Scientist: The target is oxidized purine nucleoside triphosphate hydrolase from Microbacteriaceae: MFAVAVTYLLRDGADGPEVLLGNKLTGIGTGRLVGPGGKLEPGESAEQAAIRETLEEVGVVVSSVVRIAELAYTFPRRPSWSQSSTAFLSRDWRGDPRSSDELEPQWFSVSRIPFDRMWDDARLWLPGALTGRFIRADCSYAADNATVDTFRLLD

The starting minibinder is: SDAELTPALLALYVRLHERKVELQREIAASGGRNAAAERRRIRIIDELEDIIFAMLQPLRRRRRAREAQ

Structure prediction before any mutation:
Amino acid sequence: MFAVAVTYLLRDGADGPEVLLGNKLTGIGTGRLVGPGGKLEPGESAEQAAIRETLEEVGVVVSSVVRIAELAYTFPRRPSWSQSSTAFLSRDWRGDPRSSDELEPQWFSVSRIPFDRMWDDARLWLPGALTGRFIRADCSYAADNATVDTFRLLD
Amino acid sequence: SDAELTPALLALYVRLHERKVELQREIAASGGRNAAAERRRIRIIDELEDIIFAMLQPLRRRRRAREAQ
């Protein structure tokens, strides 16, 4: 099981808070909207990976983050996809997001996130987590690798 | 080497970004009028950031390819 870190950048928009999500261009989840992120490097903390990946994927310099989720993903039909994910929130960042080879970013209103374009679990936890409340969960995907089979909040 | 070049480019990007923020604060302090010199410097920094960001992409691709082996 490998470890990934993800950052959800927030800003104030005309119609309320907005979150940066991008169309994933390569790898697991290609075609879905995700936050900037990727695998931890050897010796790297999840926070360090979140900041590095955000710079590499969308050209944004993050000054600080808040840990908002820890998720364990299991894919019984694709065990090599199974991963742990640490999610961060940031309002303390600088720069204009730009497309990279890996991610094509866009701002979305937090109240109108197109969850049908995201991994199926996102609608179960992301809205609450974007308020800054920490959650921990186990998520198992069904045989299609696209639909949540079980989602269990942990203490 | 790629392993040494990536951290150096990231550090340079951060330093350029910090300078851009300083210039943006200078423009705000002047009320935005007569800030042509600061805006020119910001445009130059934007170009340098574009170059560095572009340089990072093939390094990232090579790193990802090695991890997939």

Colleague: All structures and binding outcomes here are computed, not measured.

Scientist: What does F53→M do in the binder's second helix?

Colleague: F53 rests against target E57, V58, G59 and loop residues R98, S99 and S100. Methionine is disfavored by the calculation. No reliable complex emerges, so the need for a ring is only an inference.

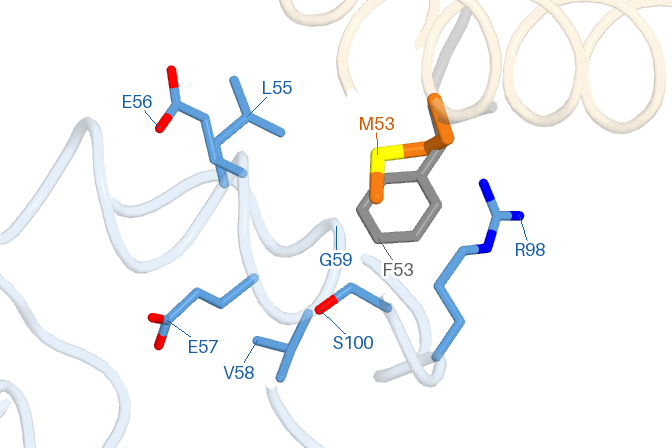
F53→M near target E57, G59 and R98, with the old side chain gray, the new one orange and target residues blue. The close-ups each come from a single predicted structure, whose polar contacts are dashed; only those that persist from model to model count as bonds in the text.

Scientist: And L10→Q together with F53→Y?

Colleague: L10, in the first helix, touches target R52 and L55, while F53 sits as before. Predicted affinity is about unchanged, so neither is kept. Q10 adds a hydrogen bond to target E56, and Y53 bonds to the target backbone at E56, E57 and V58. Other polar contacts disappear, possibly offsetting these gains.

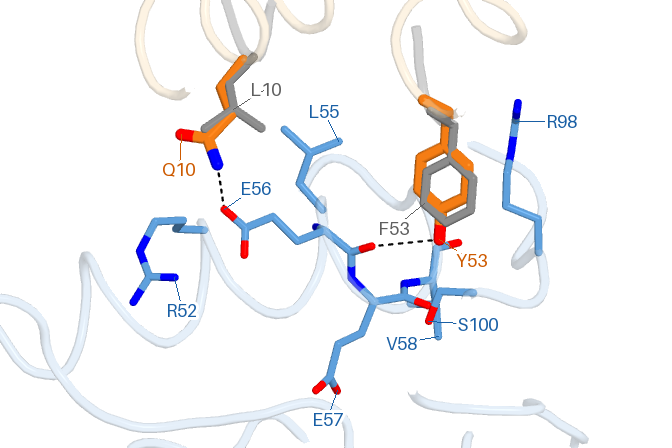
L10→Q and F53→Y near target R52, L55, E56 and R98.

Scientist: What about D50→W?

Colleague: D50, in the second helix, forms a salt bridge with target R98. The variant performs similarly in silico, and D50 stays. Tryptophan lies against that arginine, perhaps replacing charge attraction with packing.

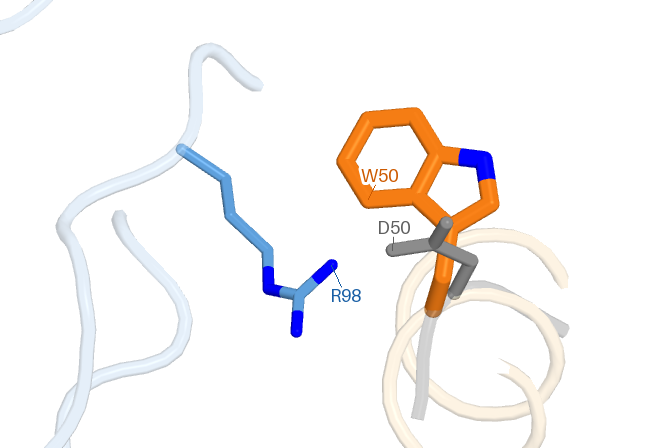
D50→W beside target R98.

Scientist: How does R60→K fare?

Colleague: R60 reaches from the second helix into an acidic cluster, target E53, E56, E57 and E102, near positive R52. Lysine is predicted to boost binding and joins the best design so far. It bridges target E53, E56 and E57, while binder E49 loses its bridge to target R98. The smaller charged tip may fit the cluster better.

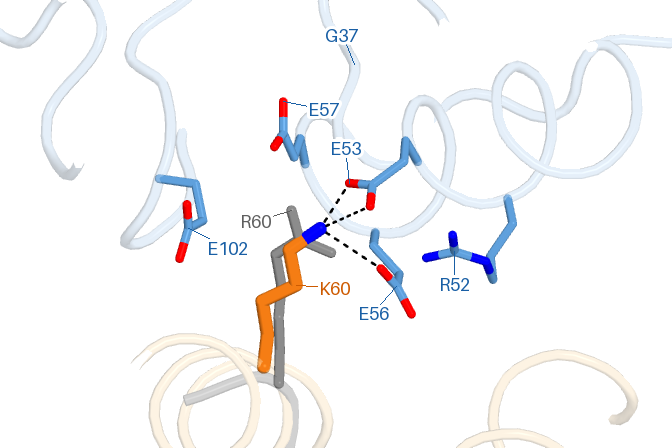
R60→K among target R52, E53, E56, E57 and E102.

Scientist: What happens with F53→R?

Colleague: The ring lies between the target's E57 and R98 segments. Predicted affinity decreases sharply, with no dependable placement of the binder. A flexible, charged chain probably cannot reproduce the ring's packing.

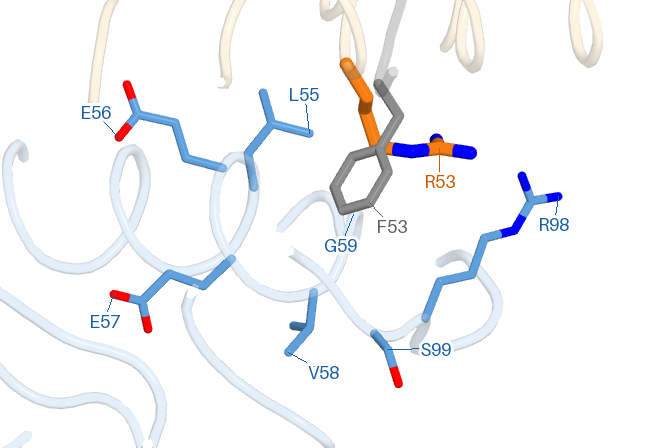
F53→R near target E57, G59 and R98.

Scientist: And F53→L with R61→V?

Colleague: F53 occupies that same site, and R61, farther along the helix, pairs with target D101. The combination badly underperforms in silico and yields no trustworthy structure. Losing the ring, the salt bridge or both could be responsible.

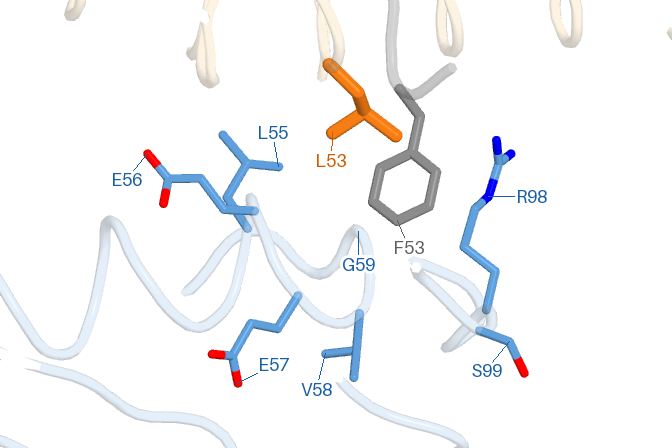
F53→L near target V58, G59 and R98.

Scientist: What does E18→D change?

Colleague: E18, in the first helix, has no lasting target contact. The calculation is essentially indifferent, so E18 remains. Aspartate forms a salt bridge with target R94, which apparently adds little.

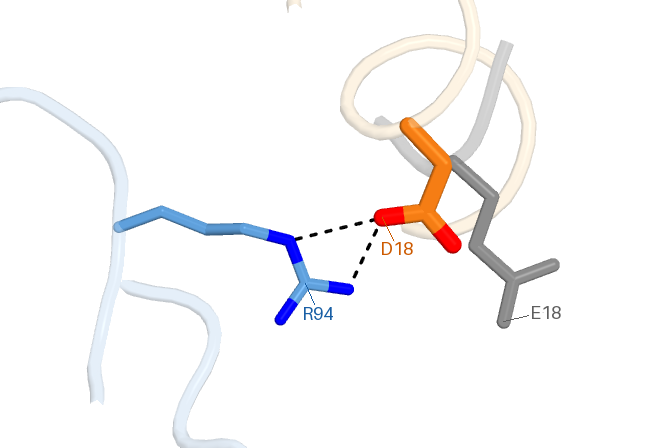
E18→D beside target R94.

Scientist: How about Q57→N?

Colleague: Q57, in the second helix, touches target S100 and D101 and hydrogen-bonds to the latter's backbone. Asparagine is strongly disfavored by the calculation, leaving the binder's position uncertain. Its amide, on a chain one carbon shorter, may not reach the loop.

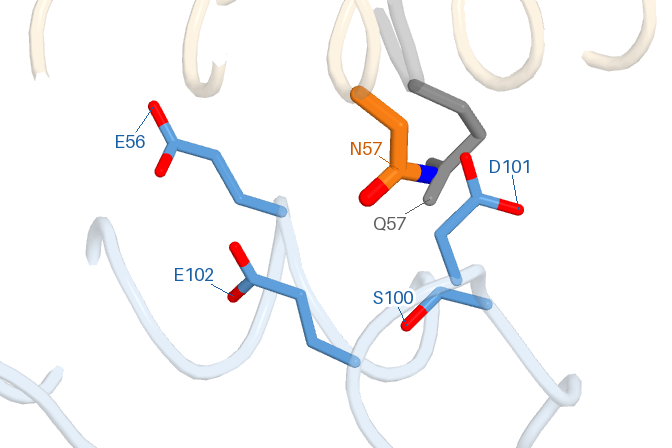
Q57→N near target E56, S100 and D101.

Scientist: What comes of Y13→F?

Colleague: Y13, in the first helix, contacts target L55 and V61 and hydrogen-bonds to R98 and the G59 backbone. The variant is predicted to bind more tightly and is carried forward. F13 nestles against target L55, G59 and V61, and binder E49 regains its bridge to target R98. This largely nonpolar patch may prefer a ring without a hydroxyl, which is costly to strip of water.

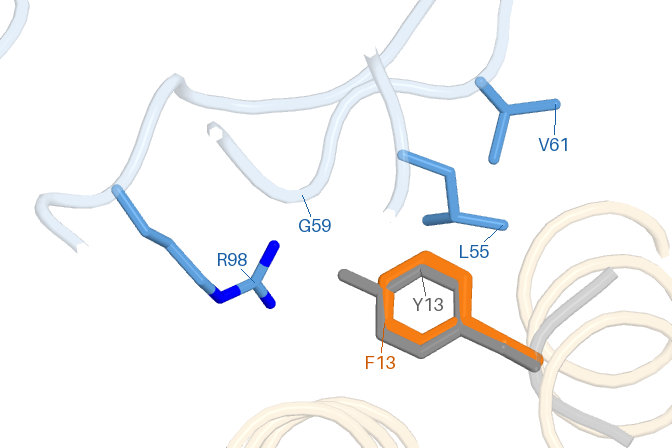
Y13→F near target L55, G59, V61 and R98.

Scientist: And the round combining H17→M and E18→D?

Colleague: H17, in the first helix, leans on target V61 and R94, while E18 has no steady partner. Predicted affinity hardly moves, and neither is retained. M17 additionally reaches target G95 and D18 pairs with target R94, but packing shifts around binder L10, F13 and F53, perhaps cancelling any benefit.

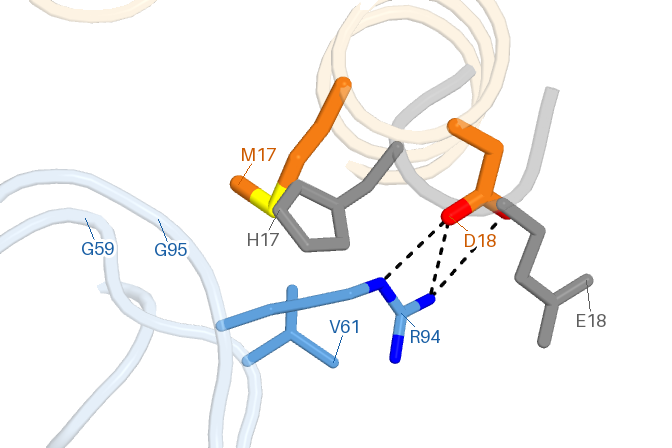
H17→M and E18→D near target V61, R94 and G95.

Scientist: What about H17→M with E49→Q?

Colleague: H17 sits as before, and E49, in the second helix, bridges to target R98. Predicted affinity increases greatly, making this the best design so far. M17 touches target V61, R94 and G95, while Q49 only grazes R98. The previous round hints that Q49 matters, but neither substitution appears alone, and the contacts don't explain so large a gain.

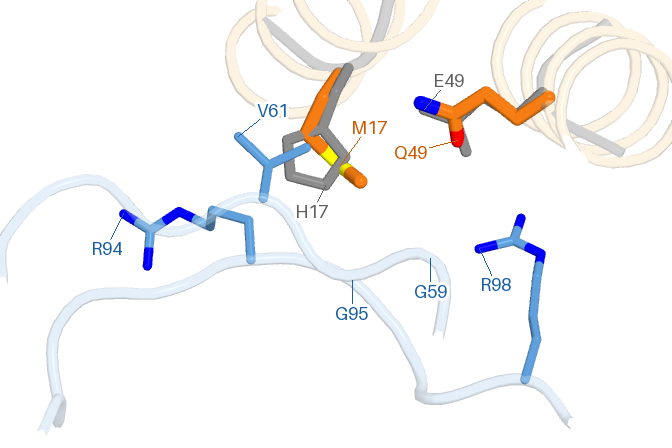
H17→M and E49→Q near target V61, R94, G95 and R98.

Scientist: How does F53→V compare?

Colleague: F53 now spans target E56 through G59 and R98 through S100. With valine, the design is predicted to bind far more weakly. V53 meets target L55 and V61 instead, and binder K60 loses its bridges to target E56 and E102. Valine seems too small to hold the binder in place.

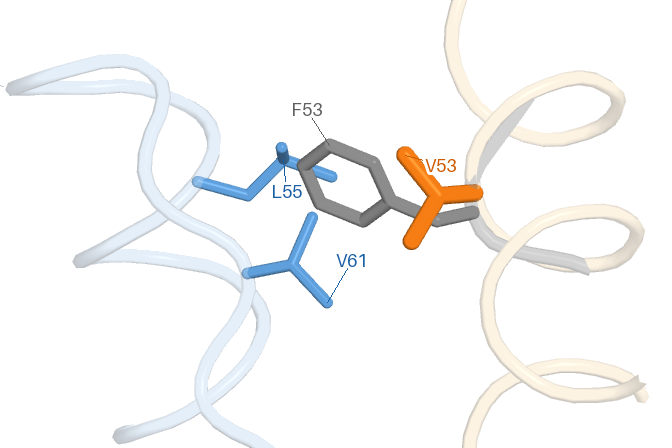
F53→V near target L55 and V61, with the old binder overlaid on the new pose.

Scientist: And F53→E?

Colleague: It replaces the same broadly packed ring and is predicted to diminish binding severely. No credible arrangement results. Glutamate lacks a flat aromatic face and may also be repelled by target E56 and E57.

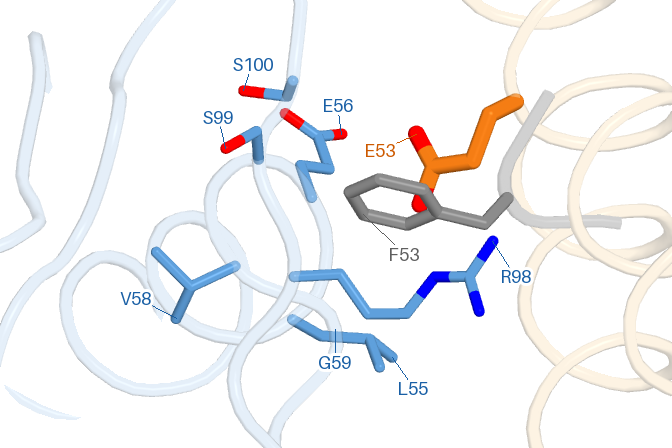
F53→E near target E56, G59 and R98.

Scientist: What does R63→E do?

Colleague: R63, late in the second helix, pairs with target E41 and E56, close to R52. The charge reversal is heavily disfavored by the calculation. E63 loses those bridges and sits near target E41, probably repelling it, and binder L10, F13 and F53 each lose some packing.

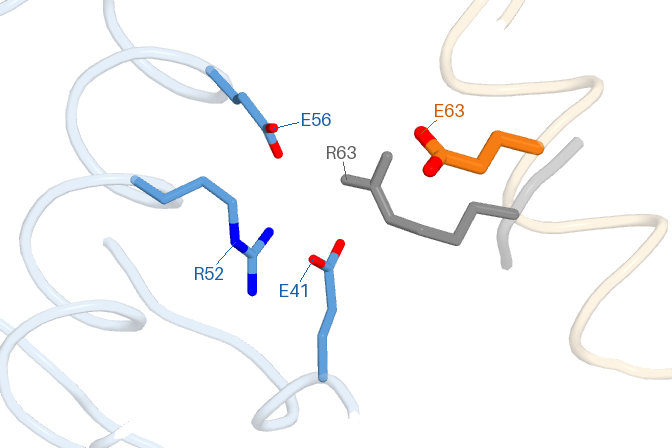
R63→E among target E41, R52 and E56.

Scientist: What about Q57→S with R64→K?

Colleague: Q57 now bonds to the target backbone at E56 and D101, and R64, on the same helix, pairs with target E102. Together they underperform in silico by a wide margin. S57 holds only target D101, and K64 scarcely reaches E102. Shorter reach may hurt at either position, but their effects can't be separated.

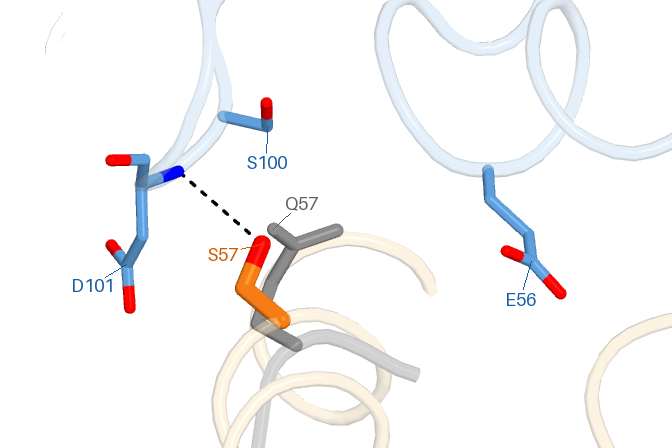
Q57→S near target E56, S100 and D101.

Scientist: And K60→R in this background?

Colleague: K60 bridges target E53, E56, E57 and E102, near R52. Predicted affinity decreases, consistent with the earlier comparison. Arginine makes the same bridges and has the same positive neighbor, so charge pairing doesn't explain the difference. Its bulkier tip may nudge the binder, since packing slips at L10, F13 and F53.

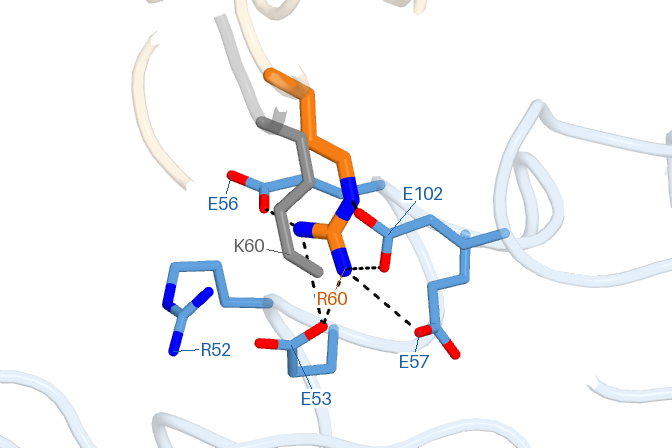
K60→R among target R52, E53, E56, E57 and E102.

Scientist: How does L10→Y turn out?

Colleague: L10 lies against target R52 and L55. Tyrosine is predicted to diminish binding, so leucine stays. Y10 gains a hydrogen bond to target E56 but leaves L55, suggesting that the nonpolar contact is worth more.

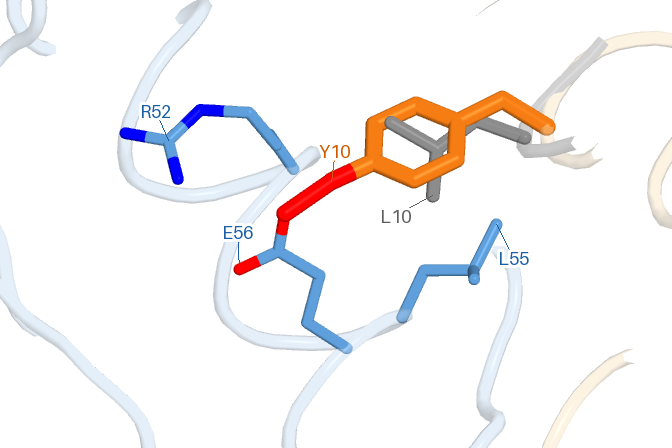
L10→Y near target R52, L55 and E56.

Scientist: Which design is best overall?

Colleague: The one carrying Y13→F, H17→M, E49→Q and R60→K, which has a confidently modelled interface and is predicted to bind far more tightly than the start: SDAELTPALLALFVRLMERKVELQREIAASGGRNAAAERRRIRIIDELQDIIFAMLQPLKRRRRAREAQ

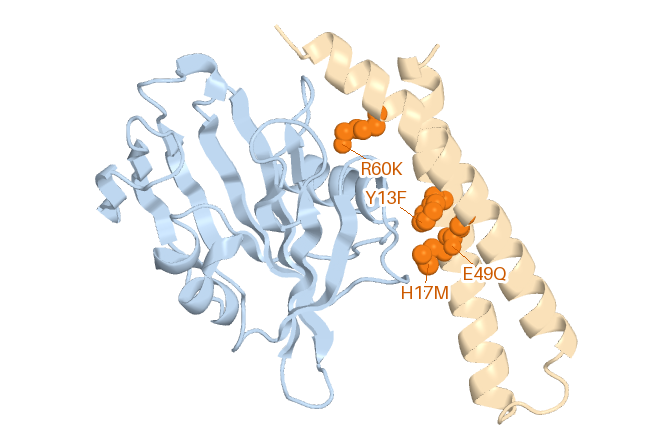
The final complex, with the target pale blue, the binder pale orange and the substituted side chains as orange spheres.

Scientist: So what does this target want from a binder?

Colleague: The predictions favor an aromatic ring at binder position 53, between the target's E56 to G59 stretch and its R98 loop. Phenylalanine serves, and tyrosine appears tolerated alongside Q10. On the first helix, they favor nonpolar L10, F13 and M17 across target L55, V61 and R94, with M17's advantage seen only together with neutral Q49.

On the second helix, they favor glutamine at 57, long enough to reach the target backbone, and positive side chains facing the acidic surface: lysine rather than arginine at 60, and arginine at 63. R61 and R64 also form salt bridges, though neither is varied alone. The calculations argue against nonaromatic residues at 53, shorter ones at 57, negative charge at 63 and tyrosine at 10. An added hydrogen bond or salt bridge does not by itself mean higher predicted affinity.